# Mutating a minibinder against a Fusobacterium reactivase subunit

The starting design was an 80-residue minibinder that laid helices 3 and 4 against its target, a Fusobacterium protein of the glycerol dehydratase reactivase beta/small subunit family.

Target: MDEFIGIHIHINKKIASNSVIKSIFWGIEEEGIPYKTYEIEEGNSDSLGYEASKISRLGVGIGVDDNYITLYYEKLNLGEALFKYKTLSKENILRSLGKNAARLIKGEPFTIPKD

Starting binder: DEEFEKEVEEVIKELGISAKEFRRRVKKAIEEAIRENGEDPSSSEIAEALFRNGILKKAKTAKKQIIILMYALKLLKEMR

Predicted complex (target, then binder):
Amino acid sequence: MDEFIGIHIHINKKIASNSVIKSIFWGIEEEGIPYKTYEIEEGNSDSLGYEASKISRLGVGIGVDDNYITLYYEKLNLGEALFKYKTLSKENILRSLGKNAARLIKGEPFTIPKD
Amino acid sequence: DEEFEKEVEEVIKELGISAKEFRRRVKKAIEEAIRENGEDPSSSEIAEALFRNGILKKAKTAKKQIIILMYALKLLKEMR
Repeated sequence: MDEFIGIHIHINKKIASNSVIKSIFWGIEEEGIPYKTYEIEEGNSDSLGYEASKISRLGVGIGVDDNYITLYYEKLNLGEALFKYKTLSKENILRSLGKNAARLIKGEPFTIPKD
Repeated sequence: DEEFEKEVEEVIKELGISAKEFRRRVKKAIEEAIRENGEDPSSSEIAEALFRNGILKKAKTAKKQIIILMYALKLLKEMR
């Protein structure tokens, strides 16, 4: 029974680098919303983000694998990530995904990163 | 689904445009996404096109922006 209320971040246990995850955290923290990470044995970014959104009491999930990072809302179907970026994207792009996860909870409109 | 259609109608009313104009702008964003990304654009590629097109920026909440995206994904399926 998971009593946590906030953004669920499901991370494939086999990811090679932790630095990408920090950018996501910074984006969420700028908006002041709680988040919790869960290391998952198997799954790609889509399955991880989708499941996270279904388990999260607020319906917001982020999935991370070596290739992609996804943001899901509970009403989106598997394969319909709201945002999906390469894991090796620039810091500001990854930060924006975290920011938008938090903005979804706050009810604020999304922003897209500038180049 | 009747609930989704009501949500779309509420979004259109907030945007202050006709249902015909809304569909036209969404369809145009889908066409841009196809032109830029290939015949089977992802949901996130469509969302970005909807942002550049300006229609998502007019929505006042993230959940209304998601409604526009869900409408676009449904419309894409109808276009195939």

Helix 3 ran past target Glu80, Phe83 and Ile112, helix 4 covered target Tyr73, Leu82, Leu104 and Phe110, and binder Glu7 formed a salt bridge with target Lys75. All structures and binding changes here were computed, and none was measured. Each mutant was built on, and compared with, the best design so far, called the baseline.

## The contact faces of helices 3 and 4

The predicted verdict on Ala62 to Asp was greatly reduced binding. This helix 4 alanine had nestled against target Leu104 and Phe110, with a backbone hydrogen bond to target Glu108. The mutant could not be placed reliably, plausibly because a carboxylate suited that greasy spot poorly.

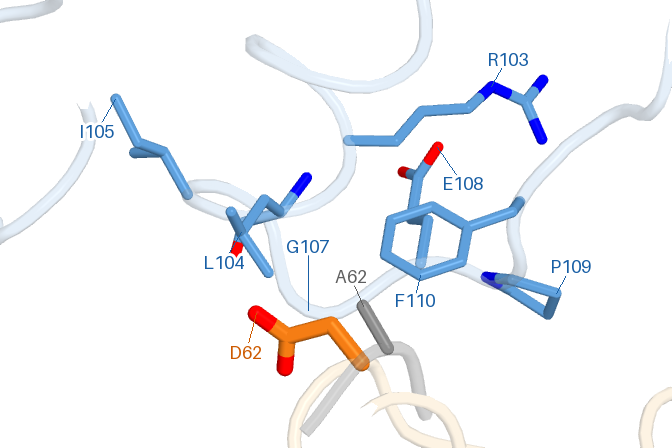
Ala62 to Asp near target Leu104, Glu108 and Phe110, with the old side chain gray, the new one orange and target residues blue. In every panel, a dashed line is a polar contact in that particular model; the text follows the consensus of the predictions, so the two can differ.

Glu48 to Met with Phe51 to Leu, modelled against the target, gave a gain in affinity. On helix 3, Glu48 had only grazed target Tyr85, whereas Met48 lay against Phe83 and Pro113. Leu51 kept target Ile112 and traded Phe110 for Phe83. Better nonpolar coverage of Phe83 may explain the gain, and both mutations entered the baseline.

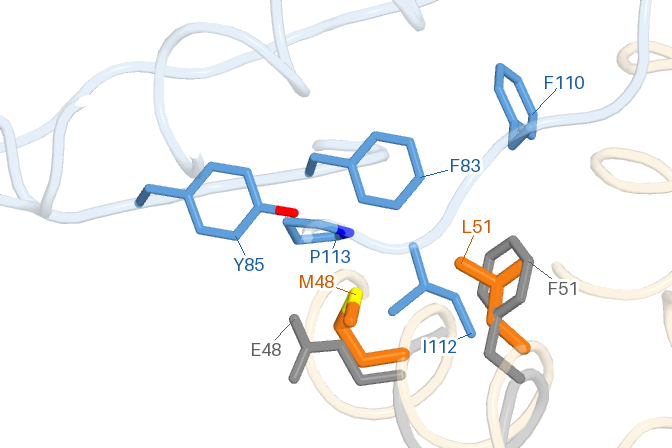
Glu48 to Met and Phe51 to Leu beside target Phe83, Ile112 and Pro113.

The Leu69 to Phe mutant's predicted affinity increased. The helix 4 leucine had touched target Leu82, and the ring reached Leu76 too, apparently filling out a hydrophobic patch. Binder Ser44 also gained a hydrogen bond to the target's Lys84 backbone. Phe69 was carried forward.

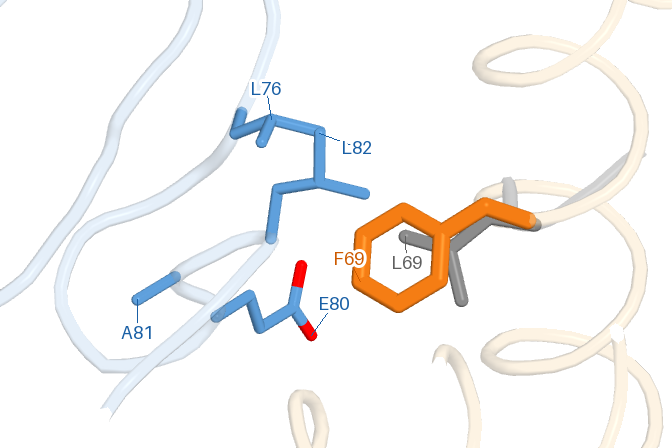
Leu69 to Phe beside target Leu76 and Leu82.

With Leu51 to Glu, computed binding went down sharply. Glutamate retained target Ile112 but lost Phe83, as did binder Met48. A charge probably disrupted this nonpolar cluster, and Leu51 stayed.

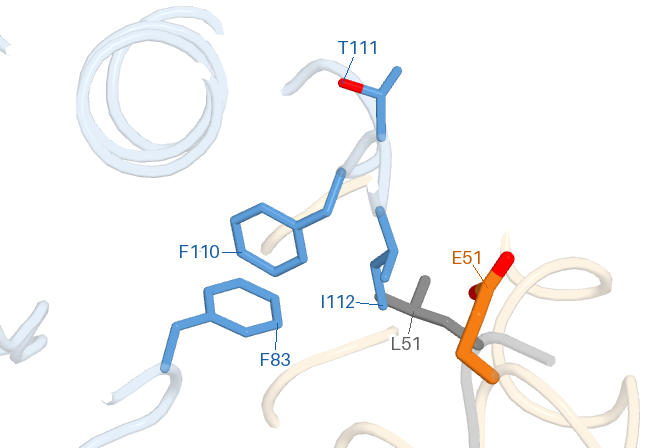
Leu51 to Glu near target Phe83 and Ile112.

For Ser44 to Tyr with Gln65 to Tyr, the predicted verdict was much weaker binding. The original side chains had hydrogen-bonded to the target backbone at Lys84 and Phe110, respectively. Both tyrosines still touched the target, but neither made those bonds, and contact with target Pro109 disappeared.

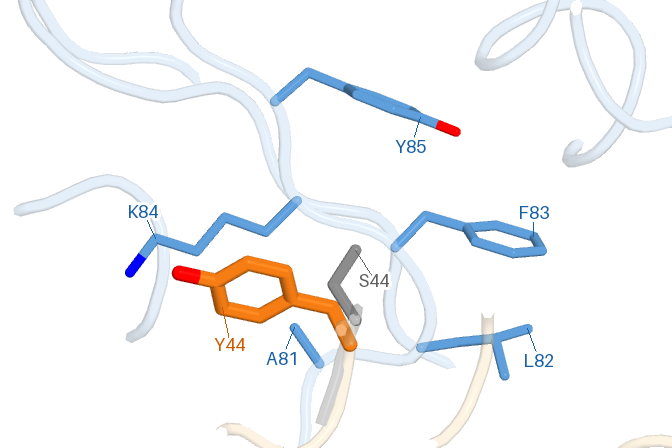
Ser44 to Tyr beside target Phe83 and Lys84.

## Around the target's Leu76, Leu82 and Phe83

Ala59 to Trp with Phe69 to Lys showed a large loss in modelled affinity. Ala59, in a binder loop, had hardly reached target Pro109, while Phe69 had covered target Leu76 and Leu82. No dependable pose emerged. Lysine would suit those leucines poorly, though the bulky tryptophan may also have mattered.

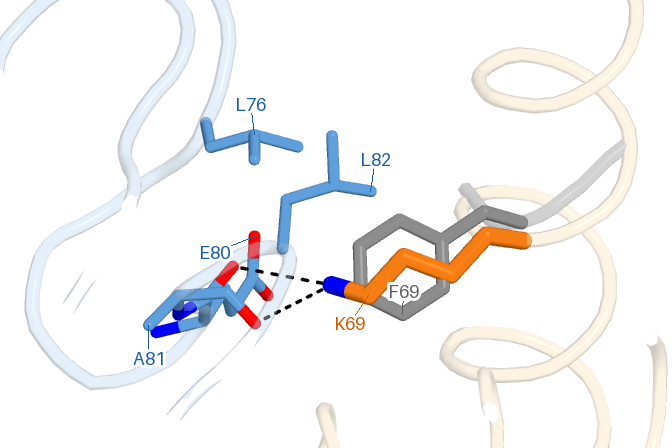
Phe69 to Lys near target Leu76 and Leu82.

With Lys60 to Ser and Phe69 to Trp, predicted affinity decreased. Binder loop position 60 remained at the fringe of the interface. Tryptophan kept both target leucines and added Glu80 and Ala81, but binder Glu7 lost its salt bridge, suggesting that the larger ring shifted the fit.

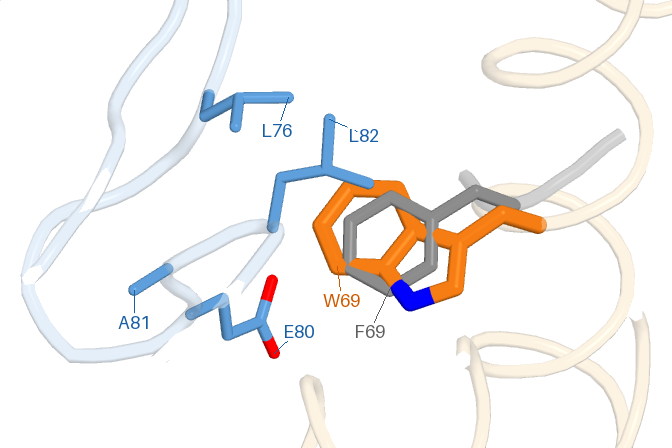
Phe69 to Trp among target Leu76, Glu80, Ala81 and Leu82.

For Ser44 to Glu with Leu51 to Ile, computed binding fell steeply. Glu44 lacked serine's bond to the target's Lys84 backbone, and binder positions 48 and 51 both lost target Phe83. Isoleucine branches closer to the backbone than leucine, so shape may have contributed.

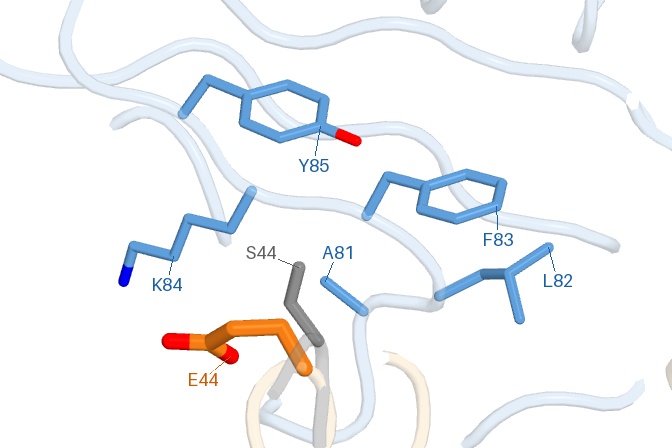
Ser44 to Glu beside target Phe83 and Lys84.

The modelled verdict on Leu51 to His with Phe69 to Tyr was greatly reduced binding. Tyr69 kept both target leucines and added hydrogen bonds to the backbone of Glu80 and Ala81. However, binder His51 and Met48 lost target Phe83, and the new bonds apparently could not compensate for a loosened helix 3.

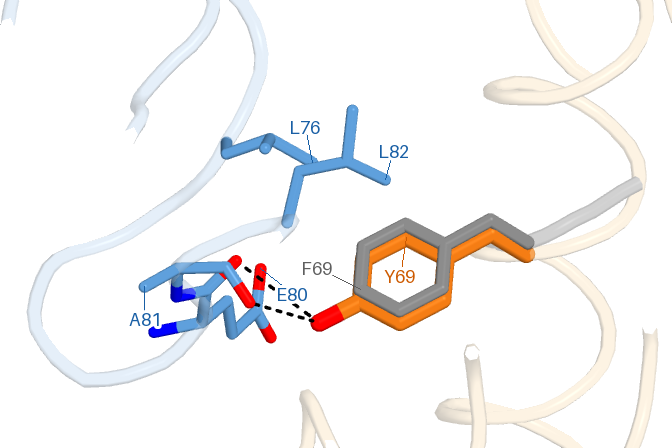
Phe69 to Tyr among target Leu76, Glu80, Ala81 and Leu82.

## The rim and the surface around target Phe110

Glu3 to Gln with Leu73 to Asn produced essentially no change in predicted affinity. Binder position 3 made no lasting contact in either form, and Asn73 rested on target Glu80 as leucine had. These peripheral sites seemed tolerant, and the baseline was retained.

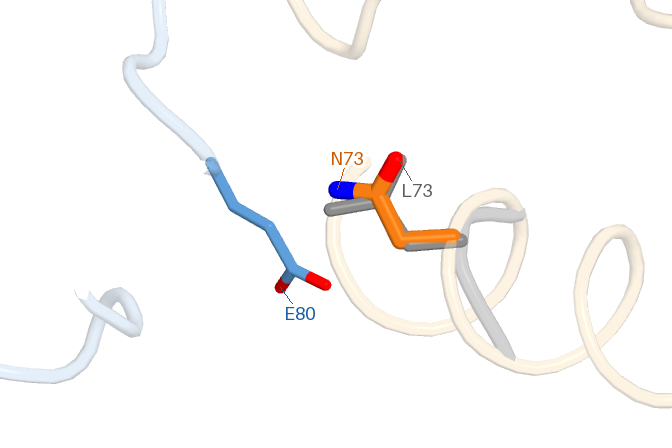
Leu73 to Asn beside target Glu80.

With Ser44 to Tyr and Gln65 to Ile, computed affinity decreased greatly. The hydrogen bonds to the target backbone at Lys84 and Phe110 again vanished, and binder Ile66 lost target Phe110. Since both Gln65 replacements came with Tyr44, the two positions' effects could not be separated.

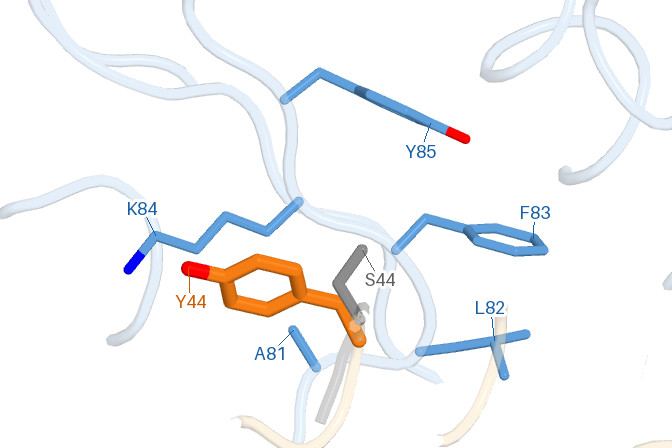
Ser44 to Tyr near target Leu82, Phe83 and Lys84.

For Met48 to Phe with Ile66 to Tyr, predicted binding went far down. Met48 had contacted target Phe83 and Pro113, and Ile66 had sat among target Tyr73, Leu104 and Phe110. The rings may have been too bulky, but there was no trustworthy pose to show it.

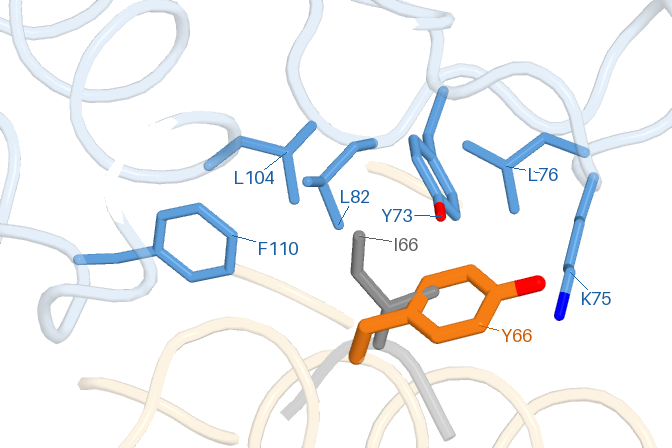
Ile66 to Tyr among target Tyr73, Leu104 and Phe110.

The computed verdict on Ala47 to Leu with Ile68 to Val was improved binding. Leu47 kept target Leu82 and Phe83 and extended to Phe110, while binder Met48 gained target Tyr85 and Ile112. Position 68 had no stable target contact before or after. Fuller hydrophobic packing plausibly outweighed the loss of binder Ser44's hydrogen bond, although neither mutation was tried alone. Both joined the baseline.

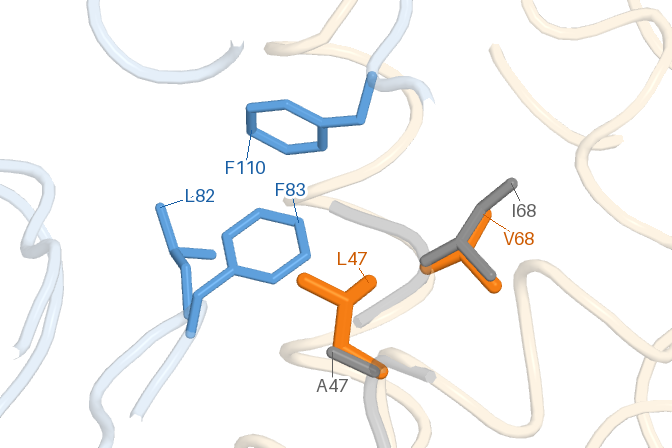
Ala47 to Leu and Ile68 to Val, with target Leu82, Phe83 and Phe110.

Leu47 to His with Arg52 to Glu left modelled affinity about the same. Histidine kept leucine's neighbours and hydrogen-bonded to the target's Leu82 backbone, perhaps offsetting its greater polarity. Binder position 52 only brushed target Ile112 with either charge. Neither mutation was kept.

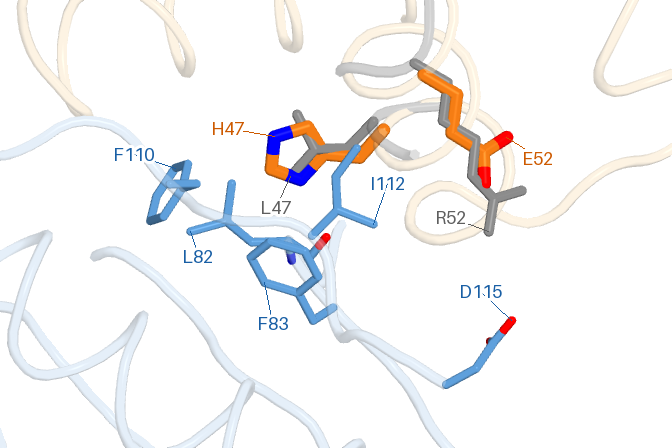
Leu47 to His and Arg52 to Glu near target Leu82, Phe83, Phe110 and Ile112.

## The target loops at Glu80 and Gly107

The Ser43 to Glu mutant's predicted affinity decreased. This helix 3 serine had hydrogen-bonded to the backbone of target Gly79 and Ala81. Glutamate still touched target Glu80 but made neither bond, suggesting that the loop preferred a short hydroxyl side chain.

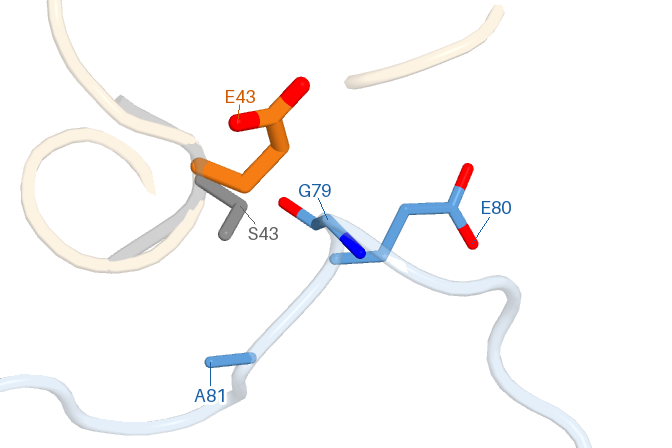
Ser43 to Glu beside target Gly79, Glu80 and Ala81.

With Ser43 to Asp and Phe69 to Ile, computed binding dropped sharply. Asp43 lost the same bonds and put a negative charge near target Glu80. Ile69 lost target Leu76 and scarcely reached Leu82. Repulsion and poorer packing could both have contributed.

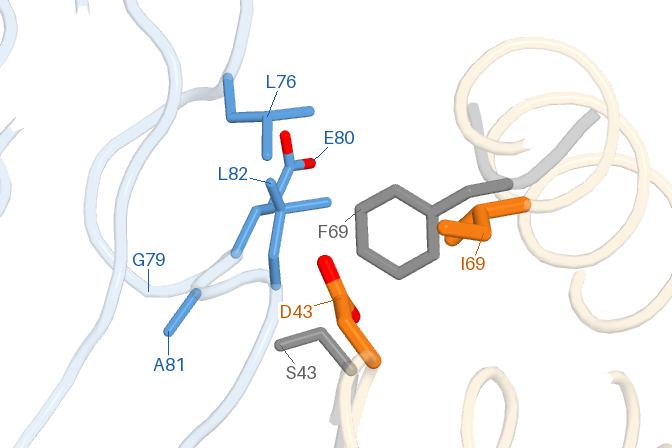
Ser43 to Asp and Phe69 to Ile near target Leu76, Glu80 and Leu82.

The predicted verdict on Ala62 to Leu with Leu73 to Met was much weaker binding. Leu62 added contact with target Gly107 but lost the backbone bond to Glu108, and binder Lys63 lost target Tyr73. Met73 only skimmed target Glu80. The larger residue at 62 may have pushed helix 4 out of place.

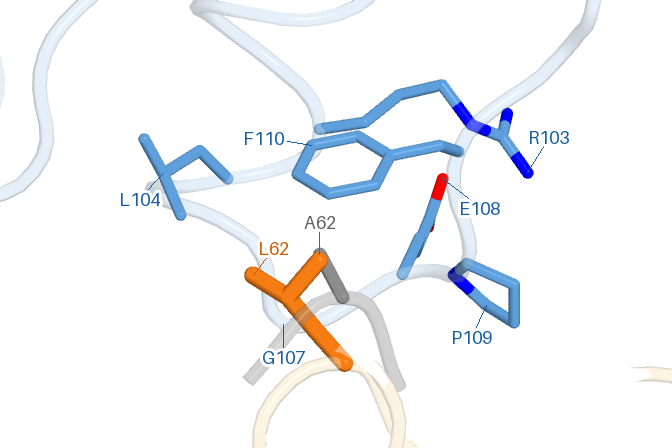
Ala62 to Leu among target Leu104, Gly107, Glu108 and Phe110.

Glu7 to Asp with Ala62 to Arg brought a large loss in computed affinity. The shorter Asp7 lost the salt bridge to target Lys75. Arg62 hydrogen-bonded to target Tyr73 but left Phe110, and its backbone bond moved from target Glu108 to Gly107. Either mutation could have been responsible.

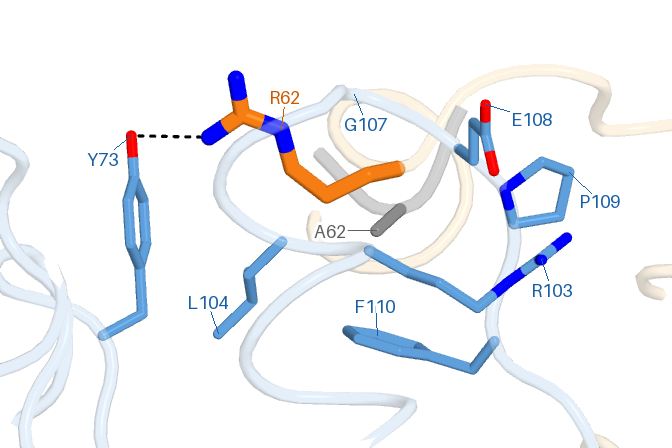
Ala62 to Arg near target Tyr73, Leu104, Gly107 and Phe110.

## The whole interface

The best design carried Ala47 to Leu, Glu48 to Met, Phe51 to Leu, Ile68 to Val and Leu69 to Phe. It was predicted to bind far better than the start, with a confidently modelled interface.

Final binder: DEEFEKEVEEVIKELGISAKEFRRRVKKAIEEAIRENGEDPSSSEILMALLRNGILKKAKTAKKQIIVFMYALKLLKEMR

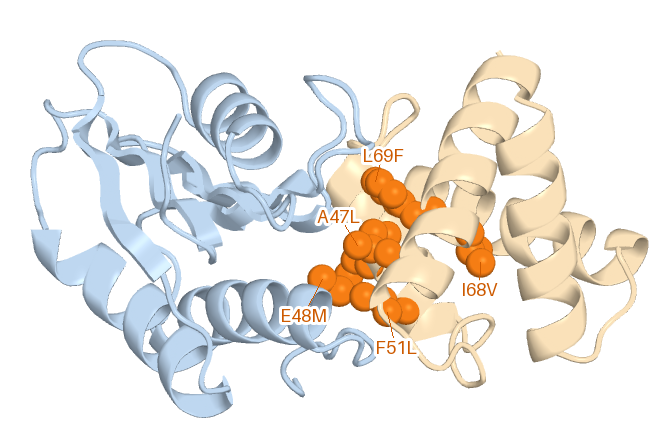
The final complex, with the target pale blue, the binder pale orange and side chains that differ from the start as orange spheres.

The predictions favored a well-fitted hydrophobic centre. Binder Leu47, Met48 and Leu51 together covered target Phe83, Phe110 and Ile112, binder Ile66 sat against target Tyr73 and Leu104, and binder Phe69 spanned target Leu76 and Leu82. Only Phe69 showed its benefit as a lone mutation, and histidine was tolerated at 47 in one pairing.

Around that centre, they favored keeping the binder's small Ala62, Ser43 and Gln65 for hydrogen bonds to the target backbone, a compact Ser44, and Glu7 for its salt bridge. The evidence for the last three came only from paired mutations.

They disfavored acidic residues at binder positions 43, 51 and 62 and, less certainly, extra bulk at 44, 62 and 66 or any of the tested replacements for Phe69. Several mutants gained contacts yet fared worse, so a new interaction had to be weighed against whatever its neighbours lost.